The binder covered one face of a β-sheet on a cold shock protein from Nitrobacteraceae, where exposed aromatic rings were bordered by basic side chains and a serine-bearing loop. Every structure and outcome described here came from computer prediction, and none was measured.

Target sequence: MATGIVKWFSATKGYGFIKPDDGEADVFVHIRSVEKAGYTSLAEGARISFERKTGSSGKVSADNLRIG

Starting minibinder, 94 residues: SNYERELAPLEPDELLDVAVEGIDEAMATDDVREARRIFRKAQGAGRVLLRQVRRAERRLPDDSPEVLRLRALLDGLLFMLEEVYDRWLALAAQ

The binder's second helix lay across the target's Lys13, Tyr15, Phe17 and Phe28. Its fourth helix also met Phe17 and Phe28, along with His30 and the stretch from Gly55 to Ser61. Each step was made on, and compared with, the best variant so far, called the working design.

In step 1, I23F raised the predicted affinity. Ile23, on the binder's second helix, had only grazed the target's His30 and Arg32, whereas phenylalanine rested against both. The larger, flat ring probably bridged a gap to two side chains that pair well with aromatics. Phe23 entered the working design.

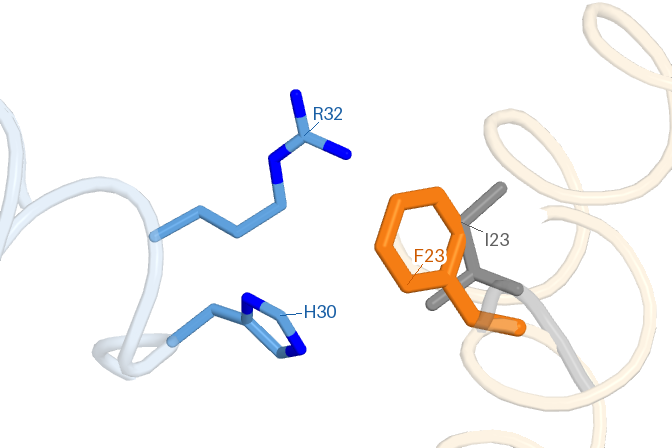
I23F beside the target's His30 and Arg32, with the old side chain in gray, the new one in orange and target residues in blue. Here and below, any dashes link polar atoms that lie close in one sampled model; a bond that most other predictions lack is treated as absent in the text.

Step 2 combined F23I with F79D, and the variant was expected to be a far weaker binder. It could not be placed reliably on the target. Beforehand, Phe23 had met His30 and Arg32, and Phe79 on the fourth helix had lain against the target's Phe28 and Ser61. Since the starting design had docked with Ile23, the likelier cause was a small, charged aspartate replacing a ring within the interface. Neither edit was kept.

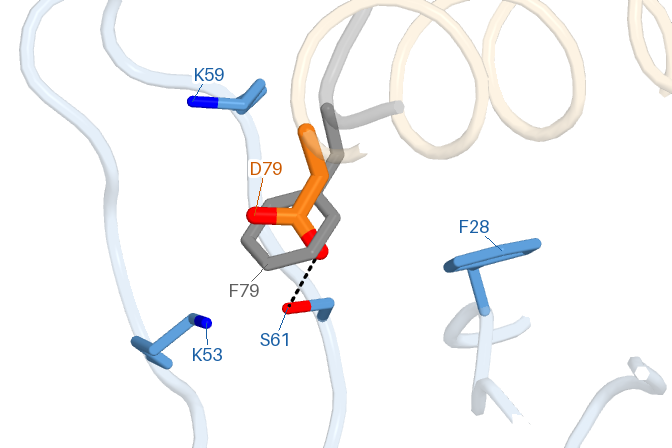
F79D with the target's Phe28, Lys53, Lys59 and Ser61.

A72G, in step 3, left the modelled interaction about as strong as before. Ala72 on the fourth helix had sat against the target's Phe17, while glycine merely brushed that ring and its neighbours. The binder's Leu68 picked up contacts with the target's Ala25 and Asp26, but its Asp75 lost a salt bridge to Lys59 and its Glu82 traded some contacts. These shifts may have cancelled out, and alanine stayed.

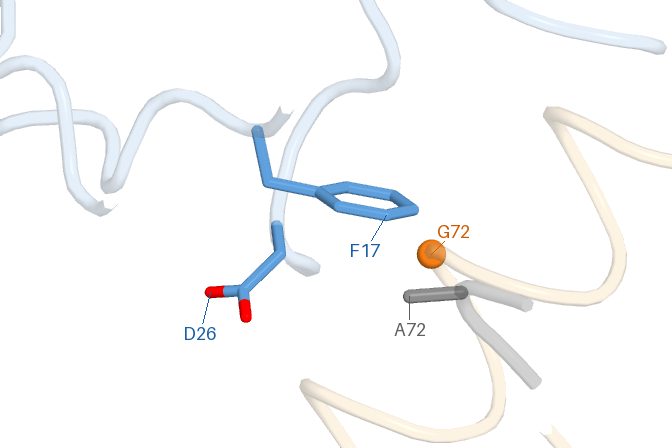
A72G with the target's Phe17 and Asp26.

With L16I in step 4, predicted affinity was much lower. Leu16 on the second helix had nestled among the target's Tyr15, Phe17 and Phe28, and the variant had no dependable binding arrangement. Isoleucine is the same size but branches closer to the backbone, so this aromatic cluster seemed to demand a particular shape as well as hydrophobicity. Leucine was retained.

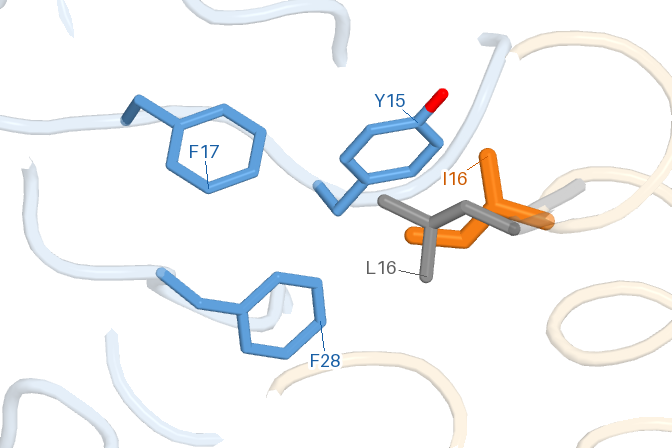
L16I among the target's Tyr15, Phe17 and Phe28.

Step 5, L73R, underperformed in silico. Either side chain reached the target's Phe17 from the fourth helix, but with arginine the binder's Asp75 lost its salt bridge to Lys59 and its Glu82 lost contact with Gly55. A long, charged residue may have suited the ring less well and nudged the helix. The edit was dropped.

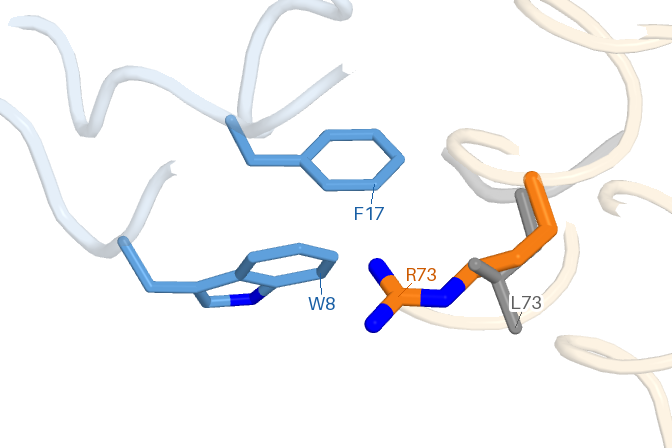
L73R near the target's Trp8 and Phe17.

In step 6, Y85R outperformed the working design in silico. Tyr85, further along the fourth helix, had made no lasting contact, while arginine formed a hydrogen bond to the target's Ser56. Its length and flexibility plausibly brought a donor within reach of this polar loop. Arg85 was carried forward.

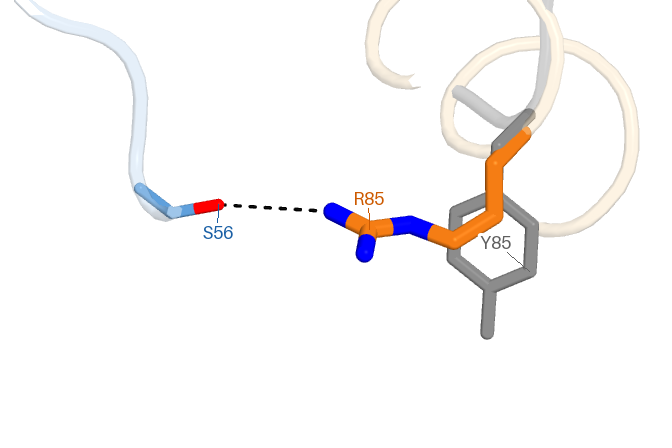
Y85R with the target's Ser56.

D17E made the modelled interaction weaker in step 7. Asp17 on the second helix had formed both a salt bridge with the target's Lys13 and a hydrogen bond to its Tyr15. Glutamate kept the salt bridge and leaned on the lysine but lost the tyrosine, suggesting that the shorter acid was better spaced to serve both. Aspartate remained.

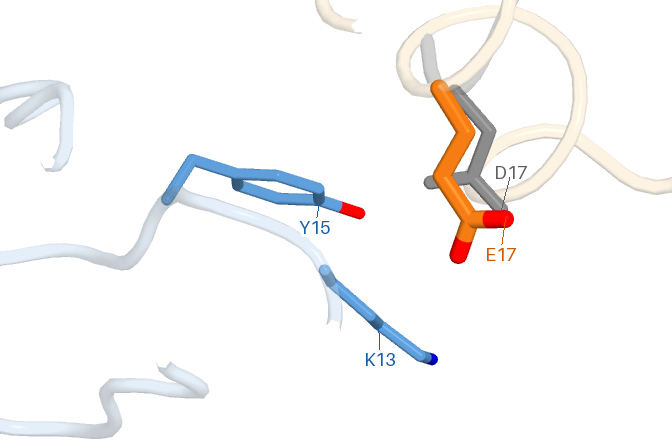
D17E with the target's Lys13 and Tyr15.

The edit in step 8, M80Q, was expected to hurt binding. Met80 on the fourth helix had packed against the target's Phe28 and His30. Glutamine still met Phe28 but exchanged the packing on His30 for a hydrogen bond, and the binder's Phe79 gained contact with Gly55. These additions apparently did not repay the loss of nonpolar surface, and methionine stayed.

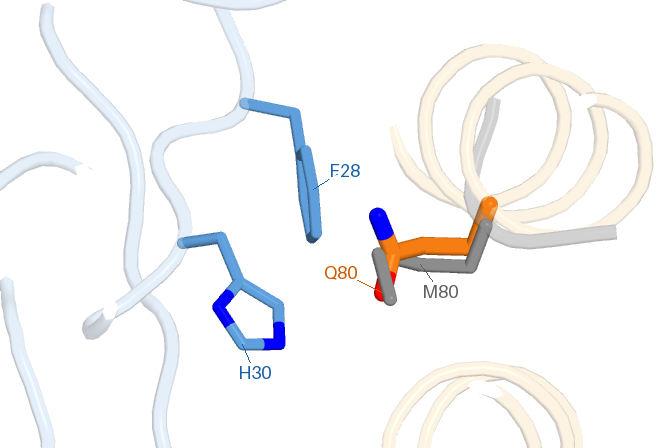
M80Q beside the target's Phe28 and His30.

Step 9 introduced D13M, giving what was expected to be a stronger binder. Asp13, early in the second helix, had formed a salt bridge with the target's Lys13. Methionine instead lay along that lysine and reached Trp8. Covering the exposed tryptophan was probably worth more than the charge pair, especially with the binder's Asp17 available to partner Lys13. The working design took on Met13.

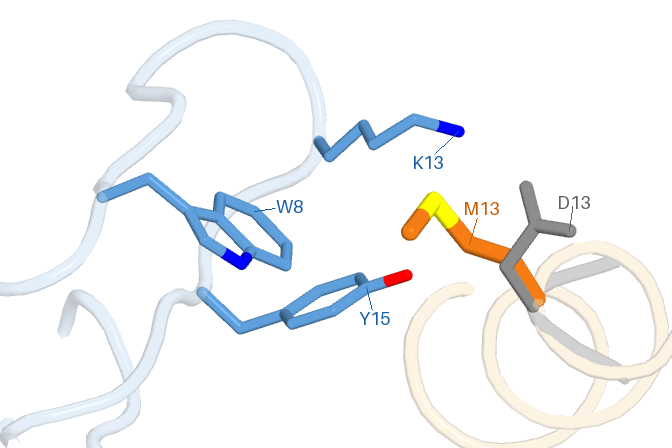
D13M with the target's Trp8, Lys13 and Tyr15.

V20A and F79R, made together in step 10, lowered the predicted affinity sharply. Val20 on the second helix had touched the target's Tyr15 and Phe28, and Phe79 its Lys59 and Ser61, but the variant yielded no trustworthy complex. Alanine may have left a hollow over the rings, and arginine may have been repelled by nearby lysines. Their effects could not be separated, and both edits were discarded.

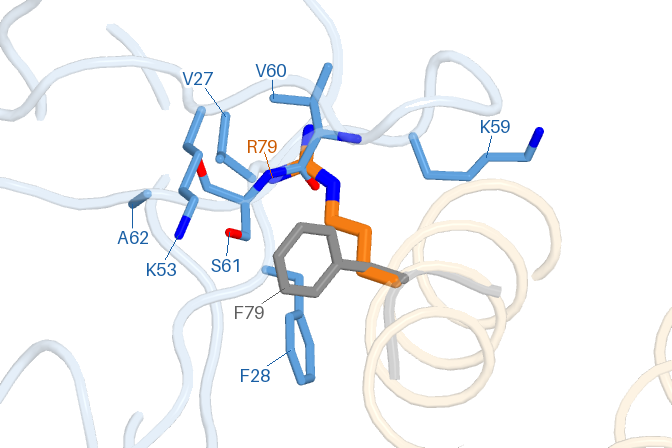
F79R laid onto the earlier design's pose, with the target's Val27, Phe28, Lys53, Lys59, Val60, Ser61 and Ala62.

In step 11, D75N strengthened the modelled interaction. By then Asp75 on the fourth helix was only skimming the target's Lys59. Asparagine settled against that lysine and made a hydrogen bond to the backbone of Val60. An amide can both donate and accept hydrogen bonds, which may have suited the strand's backbone better than a carboxylate did. Asn75 was adopted.

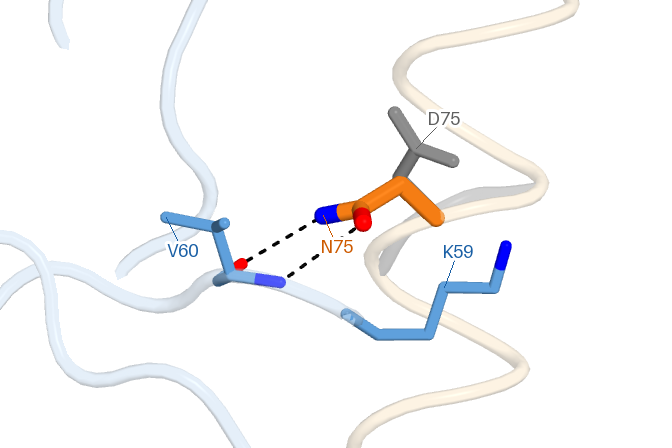
D75N with the target's Lys59 and Val60.

Step 12 paired N75F with F79Y and underperformed by a wide margin in silico. Phe75 lost the bond to the target's Val60 and hardly reached Lys59. Tyr79 kept contact with the target's Lys59 and Ser61 and met Phe28 in place of Lys53, while the binder's Glu82 lost contacts with Gly55 and Ser56. Added bulk may have displaced the helix, though neither edit could be blamed alone. Both were set aside.

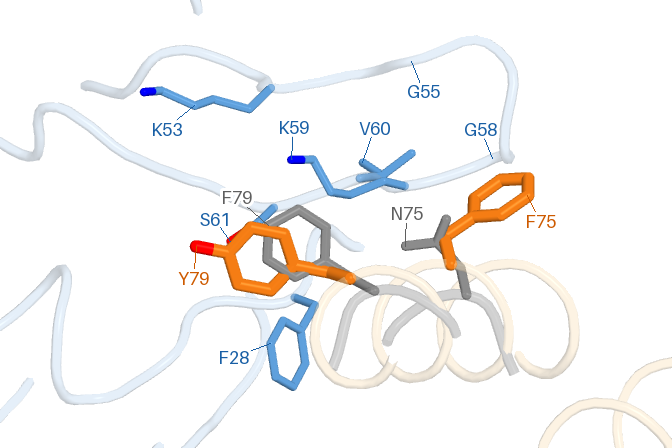
N75F and F79Y amid target residues including Phe28, Lys53, Lys59, Val60 and Ser61.

After A90E in step 13, predicted affinity was essentially unchanged. Position 90 lay near the end of the fourth helix, where neither alanine nor glutamate engaged the target consistently, so the new charge presumably had little to act on. The working design kept Ala90.

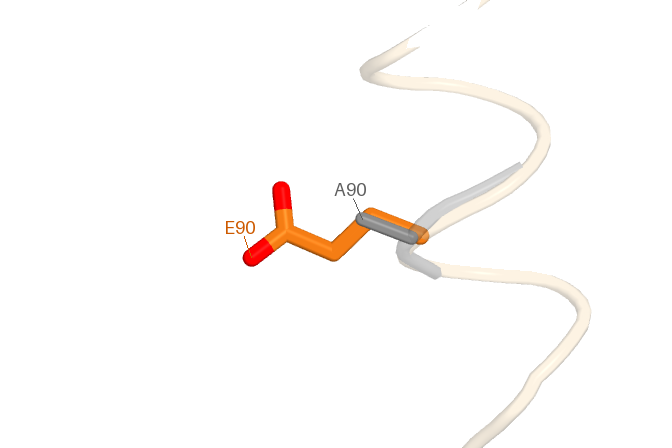
A90E, with no target residue close enough to be drawn.

L78Q, in step 14, was expected neither to help nor to hurt. Leu78 on the fourth helix had rested on the target's Lys59, and glutamine did the same while adding a hydrogen bond to it. Such a bond may gain little where water can supply an equivalent. The edit was not taken up.

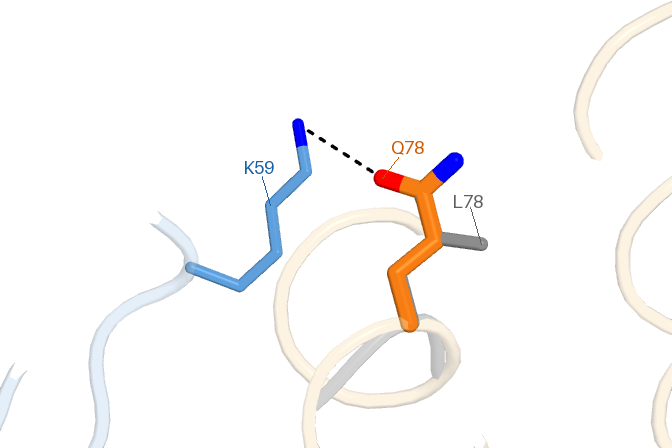
L78Q beside the target's Lys59.

Step 15 brought L78Y and E82F together, and predicted affinity was higher. Tyr78 preserved the contact with the target's Lys59. On the same helix, Glu82 had touched the target's Gly55 and hydrogen-bonded to Ser56, whereas Phe82 lay against Ser56 and Ser57. The binder's Phe79 now reached Gly55, and its Asp86 supplied a hydrogen bond to Ser56. Broad rings may have covered the lysine and loop more fully, but each edit's share was unresolved. Both were kept.

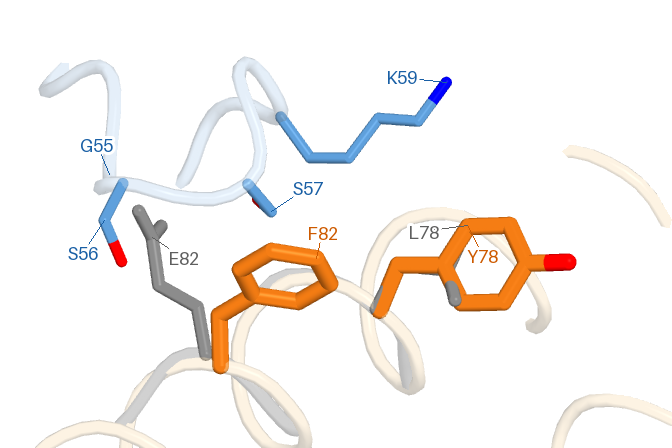
L78Y and E82F with the target's Gly55, Ser56, Ser57 and Lys59.

With M80S in step 16, the modelled interaction became much weaker. Methionine had spanned the target's Phe28 and His30, but serine scarcely reached Phe28, and the binder's Phe79 lost contact with Val60. Together with M80Q, this suggested that the position needed both length and nonpolar character. Met80 was retained.

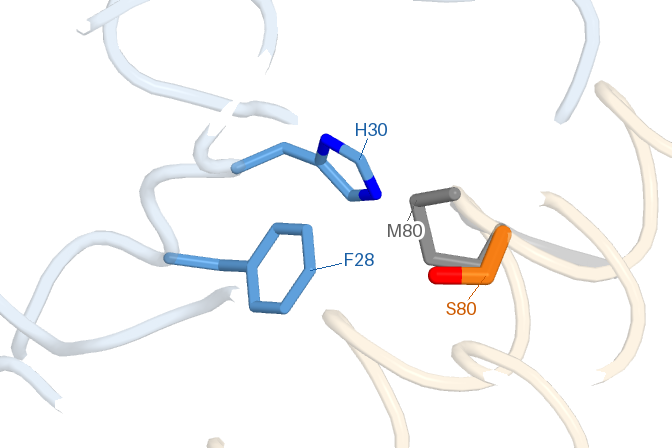
M80S with the target's Phe28 and His30.

The best design overall came from step 15 and carried D13M, I23F, D75N, L78Y, E82F and Y85R. Its interface was predicted with confidence, and it was expected to be a far stronger binder than the starting design.

Final sequence: SNYERELAPLEPMELLDVAVEGFDEAMATDDVREARRIFRKAQGAGRVLLRQVRRAERRLPDDSPEVLRLRALLNGLYFMLFEVRDRWLALAAQ

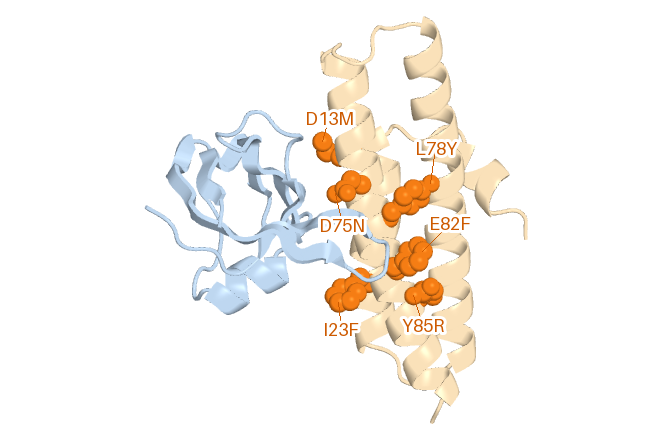
The whole final complex, with the target in pale blue, the binder in pale orange and side chains that differ from the start as orange spheres.

Overall, the predictions favored a binder that covered the target's aromatic face with closely fitting nonpolar side chains. On the binder, Leu16 and Val20 lay over Tyr15 and Phe28, Ala72 and Leu73 over Phe17, and Met80 over Phe28 and His30. Methionine at 13 extended that cover to the target's Trp8, and phenylalanine at 23 to His30 and Arg32. Along the target's Gly55 to Ser61, the favored binder residues were Phe79 and, as a pair, Tyr78 and Phe82.

Among polar binder residues, the predictions preferred a short acid at 17 for the target's Lys13 and Tyr15, while Asp86 partnered Ser56. Asparagine at 75 and arginine at 85 were favored when introduced, although neither remained among the final design's steady contacts. The changes to avoid were β-branching at 16, a longer acid at 17, arginine at 73, a polar or short residue at 80, and probably charge at 79, as well as the pairings of V20A with F79R and N75F with F79Y.